User: The target is a DUF6894 family protein from Sphingomonas: MAIFFTHIMTANGLIADPEGQHFPTLEDACAATEVSARHLVADAIRNGENRVTLEFQIEDKFGVRLAILPVDAKITGGNCIPTK

The starting design is a 93-residue minibinder: MSVEELSEKELRRLAKKVAKELLKEARKDGMSREEAKVHARHKFRGLLHPDNLKRIAKNPKNSPEIRAMARVLLKNPEKKEKIIEEIFREVLQ

The two are predicted to dock like this:
């Protein structure tokens, strides 16, 4: 069991994780982040966004970068294109 | 004009309400209990970003209480961090 700090870099700046969360392994922390990222993207799309860009940054308690999860999700043609 | 200062007790109550709604929404989306906690932590921290607090405070669809909470948290970063710590421990752990 180790503590991991998962920060989120967005277009509007960094959303820091001041408290962290315990997982058995880095792999477990990454897996949980992946699930959350997919739901965050889905929610943004449902709310009318056509593109979501985020980067989750997983660190240890010393601030050492252990992993990142880059997210760049887009729907093509979220609006109708009239044809003749 | 909103009341400029909510009591610390009211801030905690409103923050818990928001966190519980985020958790409920995540479970409705099909996440497991543990997945929903991680997700709700991410969303809760995101909602408390200053840009989002400004949007919350200005949105007339939000209740006066929620708008007042957003204004207090914008003005008081130390209270915000204390609330995040408490909600993570008590609701989202």
């Amino acid at each position: 069991m180790a503590i991991f700090f998962t920060h989120i870099m967005t277009a509007n700046g960094l959303i820091a994780d001041p408290e962290g969360q315990h997982f058995p392994t880095l792999e477990d922390a990454c897996a949980a982040t992946e699930v959350s990222a997919r739901h965050l993207v889905a929610d943004a799309i449902r709310n009318g966004e056509n593109r979501v860009t985020l980067e989750f940054q997983i660190e240890d308690k010393f601030g050492v970068r252990l992993a990142i999860l880059p997210v760049d999700a887009k729907i093509t043609g979220g609006n109708c294109i009239p044809t003749k | 004009m909103s009341v400029e200062e909510l009591s610390e007790k009211e801030l905690r109550r409103l923050a818990k309400k928001v966190a519980k709604e985020l958790l409920k929404e995540a479970r409705k989306d099909g996440m497991s209990r543990e997945e929903a906690k991680v997700h709700a932590r991410h969303k809760f921290r995101g909602l408390l970003h200053p840009d989002n607090l400004k949007r919350i405070a200005k949105n007339p669809k939000n209740s006066p209480e929620i708008r007042a909470m957003a204004r207090v948290l914008l003005k008081n970063p130390e209270k915000k961090e204390k609330i995040i710590e408490e909600i993570f421990r008590e609701v989202l752990q």

Where do they meet?

Advisor: The binder's second helix lies across a target helix bearing Ala32, Val35, Ser36, His39, Leu40 and Asp43, and reaches neighboring strands. Its fifth helix approaches the target loop holding Pro18 and Glu19. All structures here are predictions, and every change in binding is calculated from them rather than measured.

User: What does Met31Phe do to the binder?

Advisor: The modelled interaction gets weaker. Met31, in a loop, rests against target Val35 and His39. The variant has no reliable pose; perhaps a rigid ring fits less well than a flexible chain.

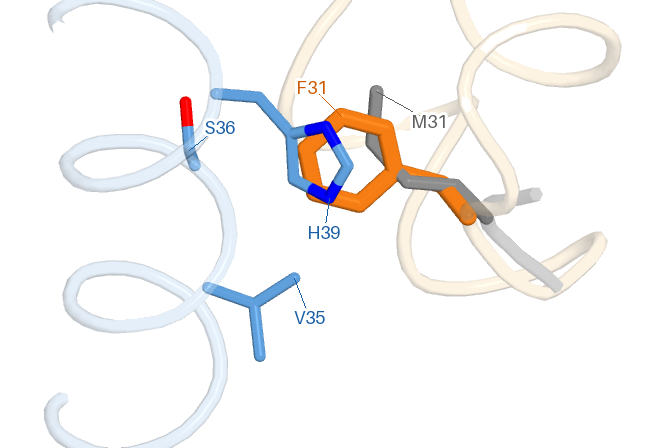
Met31Phe overlaid on the parent pose near target Val35 and His39, with the old side chain gray, the new orange and target residues blue. These views use one predicted model apiece and draw its polar contacts as dashes; the text follows the consensus of the predictions, so the two can differ.

User: And His39Arg, in the second helix?

Advisor: Predicted binding weakens. Binder His39 hydrogen-bonds to target Ser36 and packs against target His39 and Leu40. Arginine may be too long here, though its placement is uncertain.

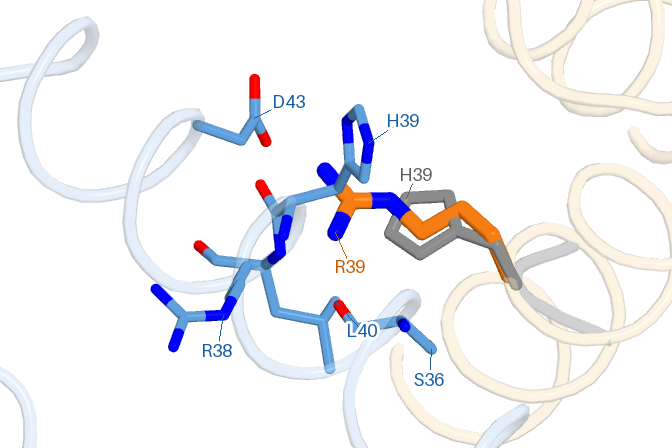
His39Arg overlaid on the parent pose near target Ser36, His39 and Leu40.

User: What about Met31Gly?

Advisor: The computed interaction weakens, and no dependable pose emerges. Glycine has no side chain to cover target Val35 and His39, which probably costs packing.

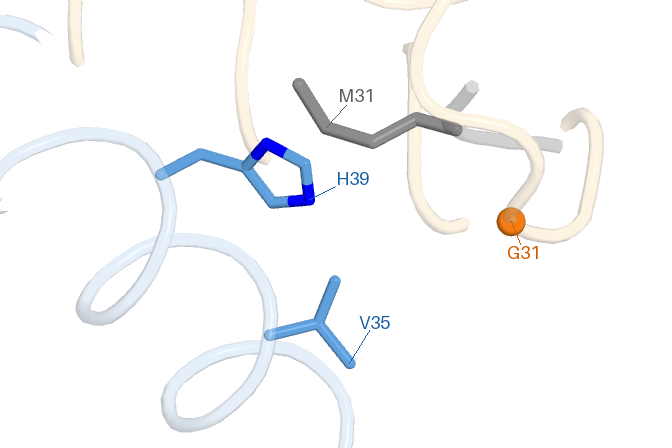
Met31Gly overlaid on the parent pose beside target Val35 and His39.

User: How does His39Thr fare?

Advisor: It gives a weaker modelled interaction, with uncertain geometry. Threonine can hydrogen-bond, but may be too short to reach target Ser36 as histidine does.

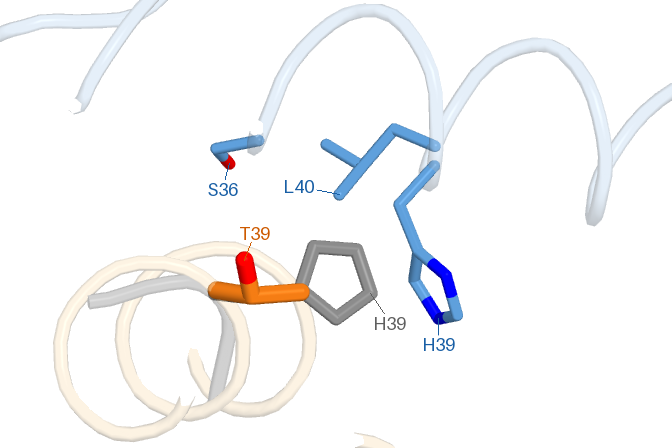
His39Thr with target Ser36, His39 and Leu40.

User: Next, Arg41Ala, Lys43Arg and Arg45Lys together?

Advisor: Predicted binding gets weaker. In the parent sequence, Arg41 hydrogen-bonds to the target's Gly20 backbone, Lys43 pairs with target Asp43, and Arg45 bonds to the backbone of target Thr6, Ile15 and Ala16. Without a trustworthy new pose, no single edit can be blamed.

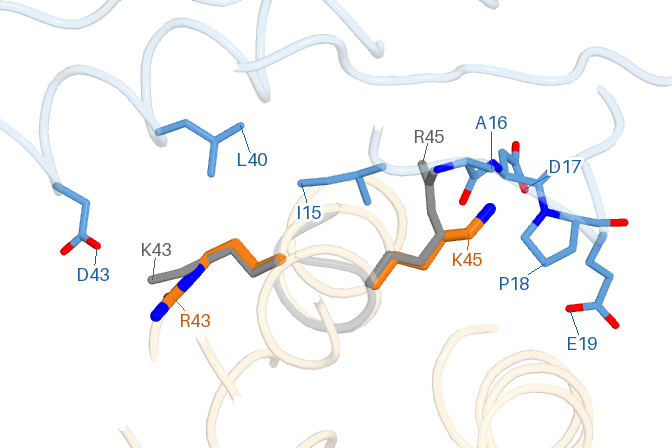
Arg45Lys and Lys43Arg overlaid on the parent pose near target Ile15, Asp17, Leu40 and Asp43.

User: What happens with Phe88Leu, in the fifth helix?

Advisor: The modelled interaction gets stronger. Phe88 packs against target Glu19, whereas leucine also reaches Pro18. Binder Glu85 gains contact with that proline, and binder Arg89 forms a salt bridge with target Glu19. The smaller side chain may let the helix settle against the loop. This becomes the parent sequence.

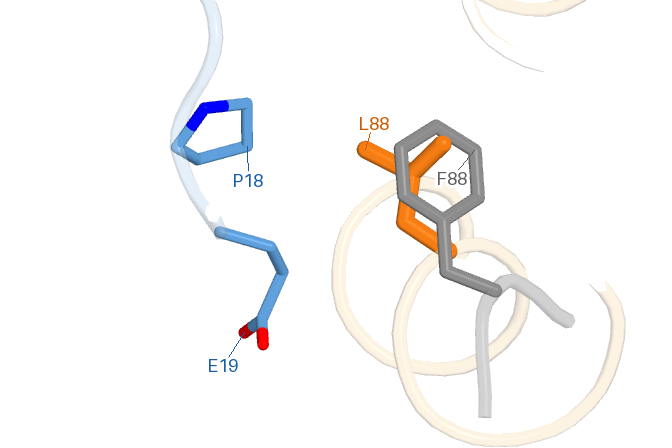
Phe88Leu beside target Pro18 and Glu19.

User: And His39Ile with His49Leu and Glu85Ala?

Advisor: The computed interaction is far weaker, with no clear pose. The new side chains cannot make binder His39's hydrogen bonds to target Ser36, or His49's to the target's Asn12 backbone. Glu85's packing on target Pro18 may suffer too, but the effects are inseparable.

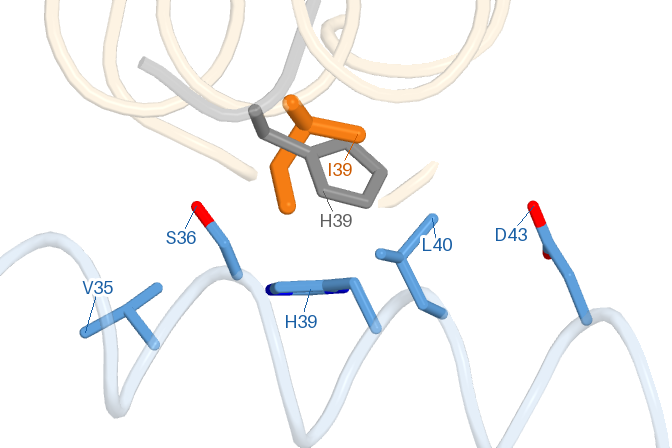
His39Ile among target Val35, Ser36, His39 and Leu40.

User: What does Arg45Glu do?

Advisor: It greatly weakens predicted binding. Arg45 bonds to the backbone of target Thr6 and Ala16 and lies against Asp17. The new pose is unresolved, but that aspartate plausibly repels glutamate.

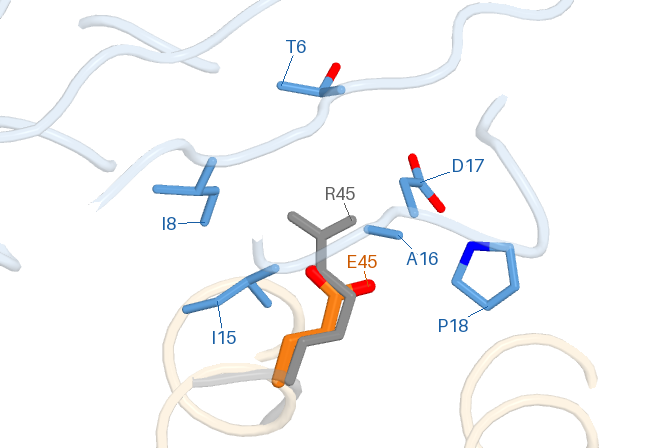
Arg45Glu overlaid on the parent pose near target Thr6, Ala16 and Asp17.

User: How about Lys37Leu?

Advisor: The modelled interaction becomes much weaker. Lys37, in the second helix, has no lasting target contact, and the variant has no reliable pose, so contacts don't explain this.

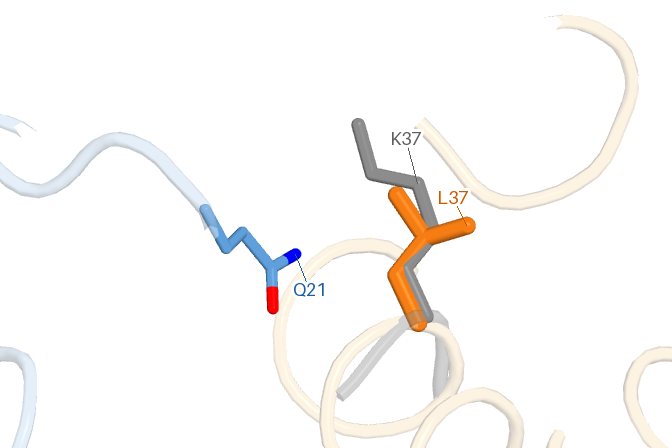
Lys37Leu overlaid on the parent pose near target Gln21.

User: And Glu35Phe, on the same helix?

Advisor: Computed binding weakens sharply. Glu35 leans on target Val35. A bulky ring may crowd the target helix, though no dependable pose confirms it.

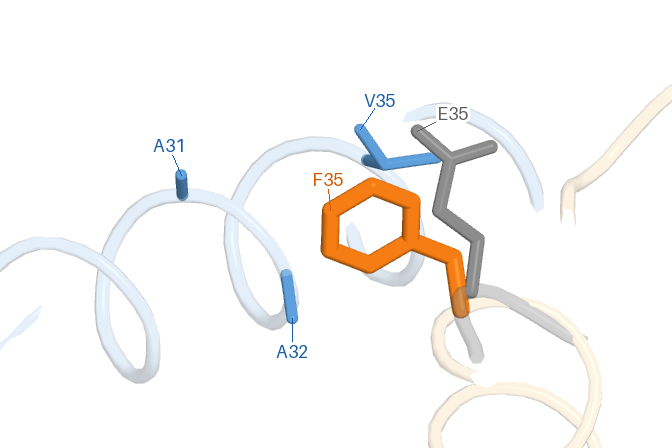
Glu35Phe overlaid on the parent pose near target Ala31, Ala32 and Val35.

User: What comes of His42Asp?

Advisor: A far weaker predicted interaction, with no convincing pose. Binder His42 nestles against target Ile8, Thr33 and Phe56 while hydrogen-bonding to Ser36. Burying a charge in this largely nonpolar pocket is probably costly.

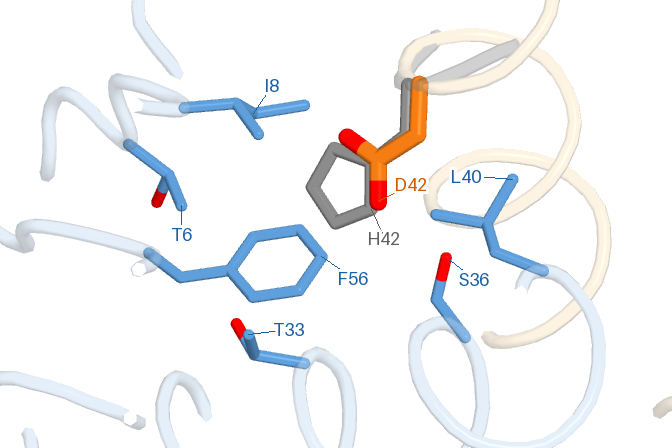
His42Asp overlaid on the parent pose among target Ile8, Thr33, Ser36 and Phe56.

User: What about Glu85Lys?

Advisor: This edit strengthens the modelled interaction. Glu85 touches target Pro18 but sits near the like-charged Glu19. Lysine packs against both, and relief of that repulsion likely helps, although binder Met31 loses contact with target Val35. The edit joins the parent sequence.

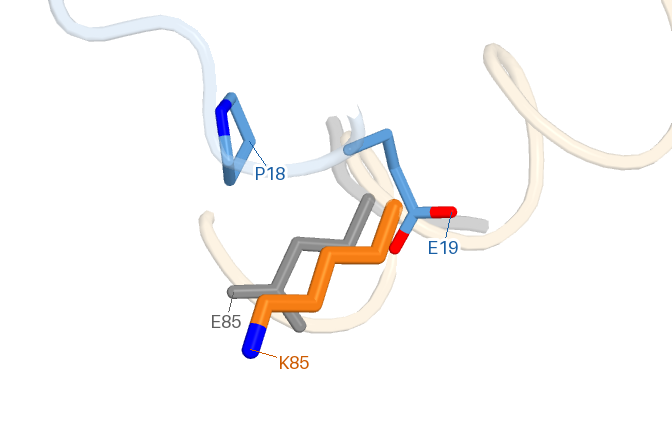
Glu85Lys beside target Pro18 and Glu19.

User: And His39Asn?

Advisor: Predicted binding is essentially unchanged. Asparagine keeps a hydrogen bond to target Ser36 while giving up histidine's packing. A well-placed polar group may be what counts, something arginine and threonine apparently fail to supply. The parent sequence keeps histidine.

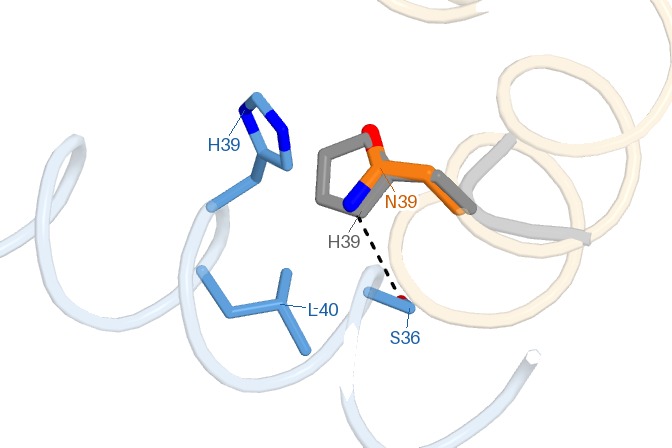
His39Asn with target Ser36, His39 and Leu40.

User: How do Asp29His, Lys85Arg and Leu88Gln fare together?

Advisor: The computed interaction gets weaker. Asp29, in the first helix, forms a salt bridge with target Arg46, which histidine only grazes. Arg85 holds target Pro18 but not Glu19, and Gln88 leaves Pro18 and merely brushes Glu19. A new salt bridge from binder Arg41 to that glutamate apparently cannot compensate.

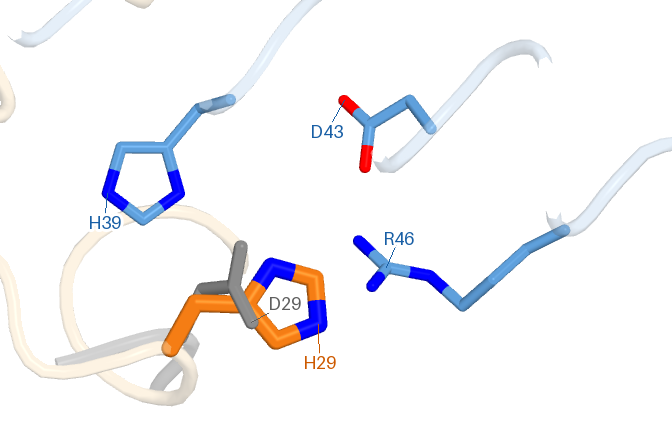
Asp29His near target His39, Asp43 and Arg46.

User: What does His42Arg do?

Advisor: The modelled interaction gets far weaker, and the pose is uncertain. Like aspartate, arginine would bring charge to the pocket by target Ile8 and Phe56, and its length may prevent histidine's bond to target Ser36.

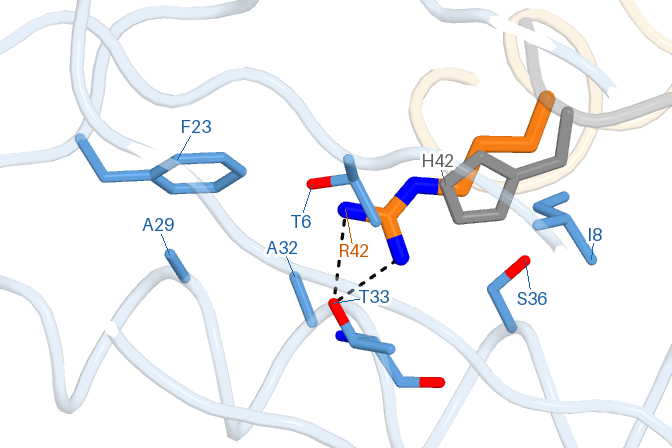
His42Arg among target Ile8, Phe23, Thr33 and Ser36.

User: And Glu35Asp, Arg41Gly and His42Val?

Advisor: Together they weaken predicted binding. Asp35 still touches target Val35, but Gly41 loses arginine's hold on target Gly20 and Gln21. Val42 packs against target Ile8, Leu40 and Phe56 without bonding to Ser36. The lost hydrogen bonds may matter, as may glycine's tendency to loosen helices.

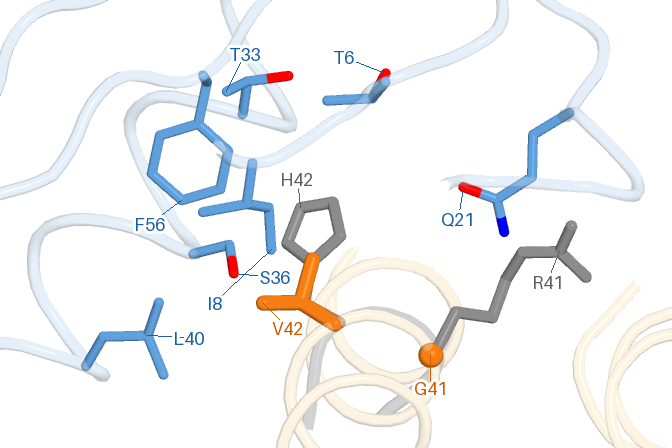
His42Val and Arg41Gly near target Ile8, Gln21, Ser36 and Phe56.

User: What about Arg45Ala, Leu47Asn and His49Met?

Advisor: The modelled interaction grows stronger. Ala45 gives up arginine's backbone bonds and only skims target Ile15, while position 47 has no stable target contact before or after. Met49, in a loop, trades histidine's bond to target Asn12 for packing on Gly13 and Ile15. Binder Ile84 gains target Pro18, and binder Asp29 loses its salt bridge. Nonpolar packing may outweigh the lost bonds, but no edit earns sole credit. All three enter the parent sequence.

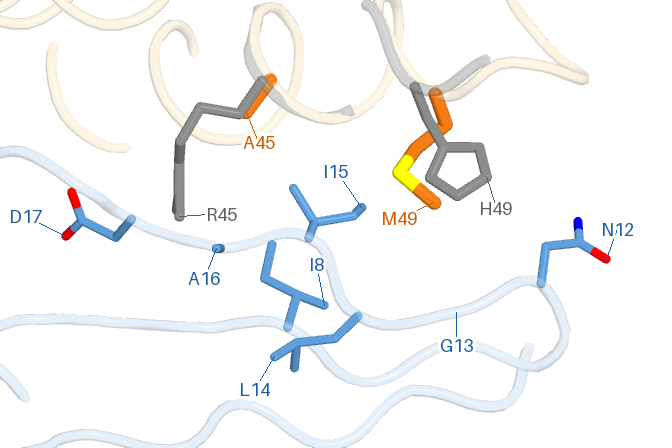
Arg45Ala and His49Met near target Asn12, Gly13, Ile15 and Asp17.

User: And Ala15Met, Lys24Tyr and Lys85Leu?

Advisor: Computed binding is much weaker. Binder positions 15 and 24, in the first helix, make no sustained target contact either way. Leu85 keeps target Pro18 but loses Glu19, and binder Ile84 slips off Pro18. Losing the positive charge may contribute, though changes within the binder could too.

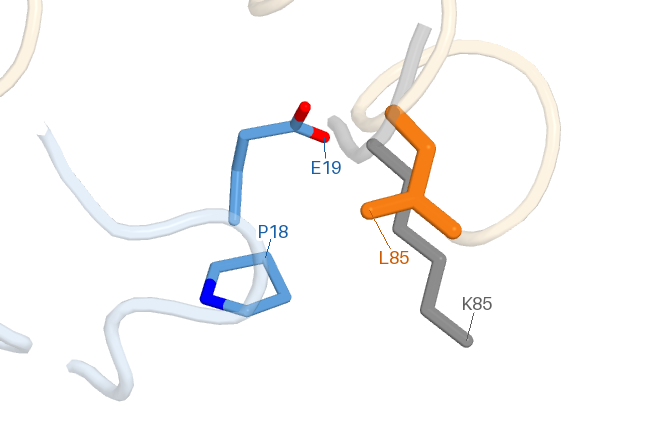
Lys85Leu beside target Pro18 and Glu19.

User: Which design comes out best?

Advisor: The one carrying Arg45Ala, Leu47Asn, His49Met, Glu85Lys and Phe88Leu: MSVEELSEKELRRLAKKVAKELLKEARKDGMSREEAKVHARHKFAGNLMPDNLKRIAKNPKNSPEIRAMARVLLKNPEKKEKIIKEILREVLQ

Its predicted interaction is far stronger than the starting design's, and its interface is modelled with confidence.

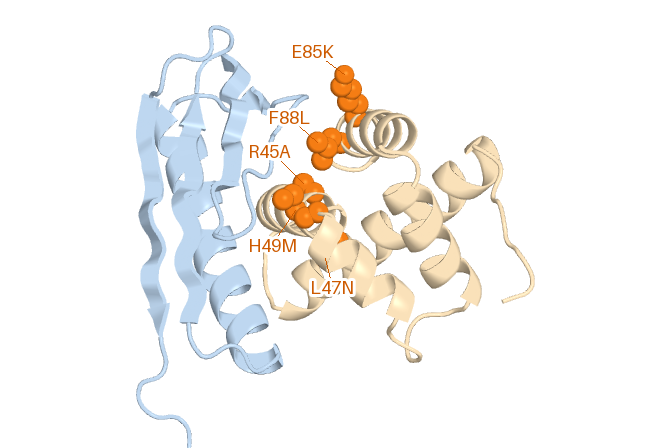
The final complex, with the target pale blue, the binder pale orange and side chains that differ from the start as orange spheres.

User: So what does this target want from a binder?

Advisor: At the center, the predictions favor binder His42 against target Ile8, Phe56 and Ser36, and histidine or asparagine at binder position 39 to hydrogen-bond with that serine. Flexible Met31 and Glu35 cover target Val35. Binder Val38 meets target Phe23 and Ala32, Arg41 engages target Asp17 and Gly20, and Lys43 pairs with target Asp43, though these three are never tested alone.

Along the target loop, the predictions favor leucine at binder position 88 and lysine at 85, against Pro18 and Glu19. Binder Met49 packing on target Ile15, with a small Ala45 nearby, is supported only as part of a combination.

On the binder, they argue against either charge at 42, acids at 45 and 85, arginine or threonine at 39, phenylalanine at 31 or 35, glycine at 31 and, for reasons the contacts leave open, leucine at 37.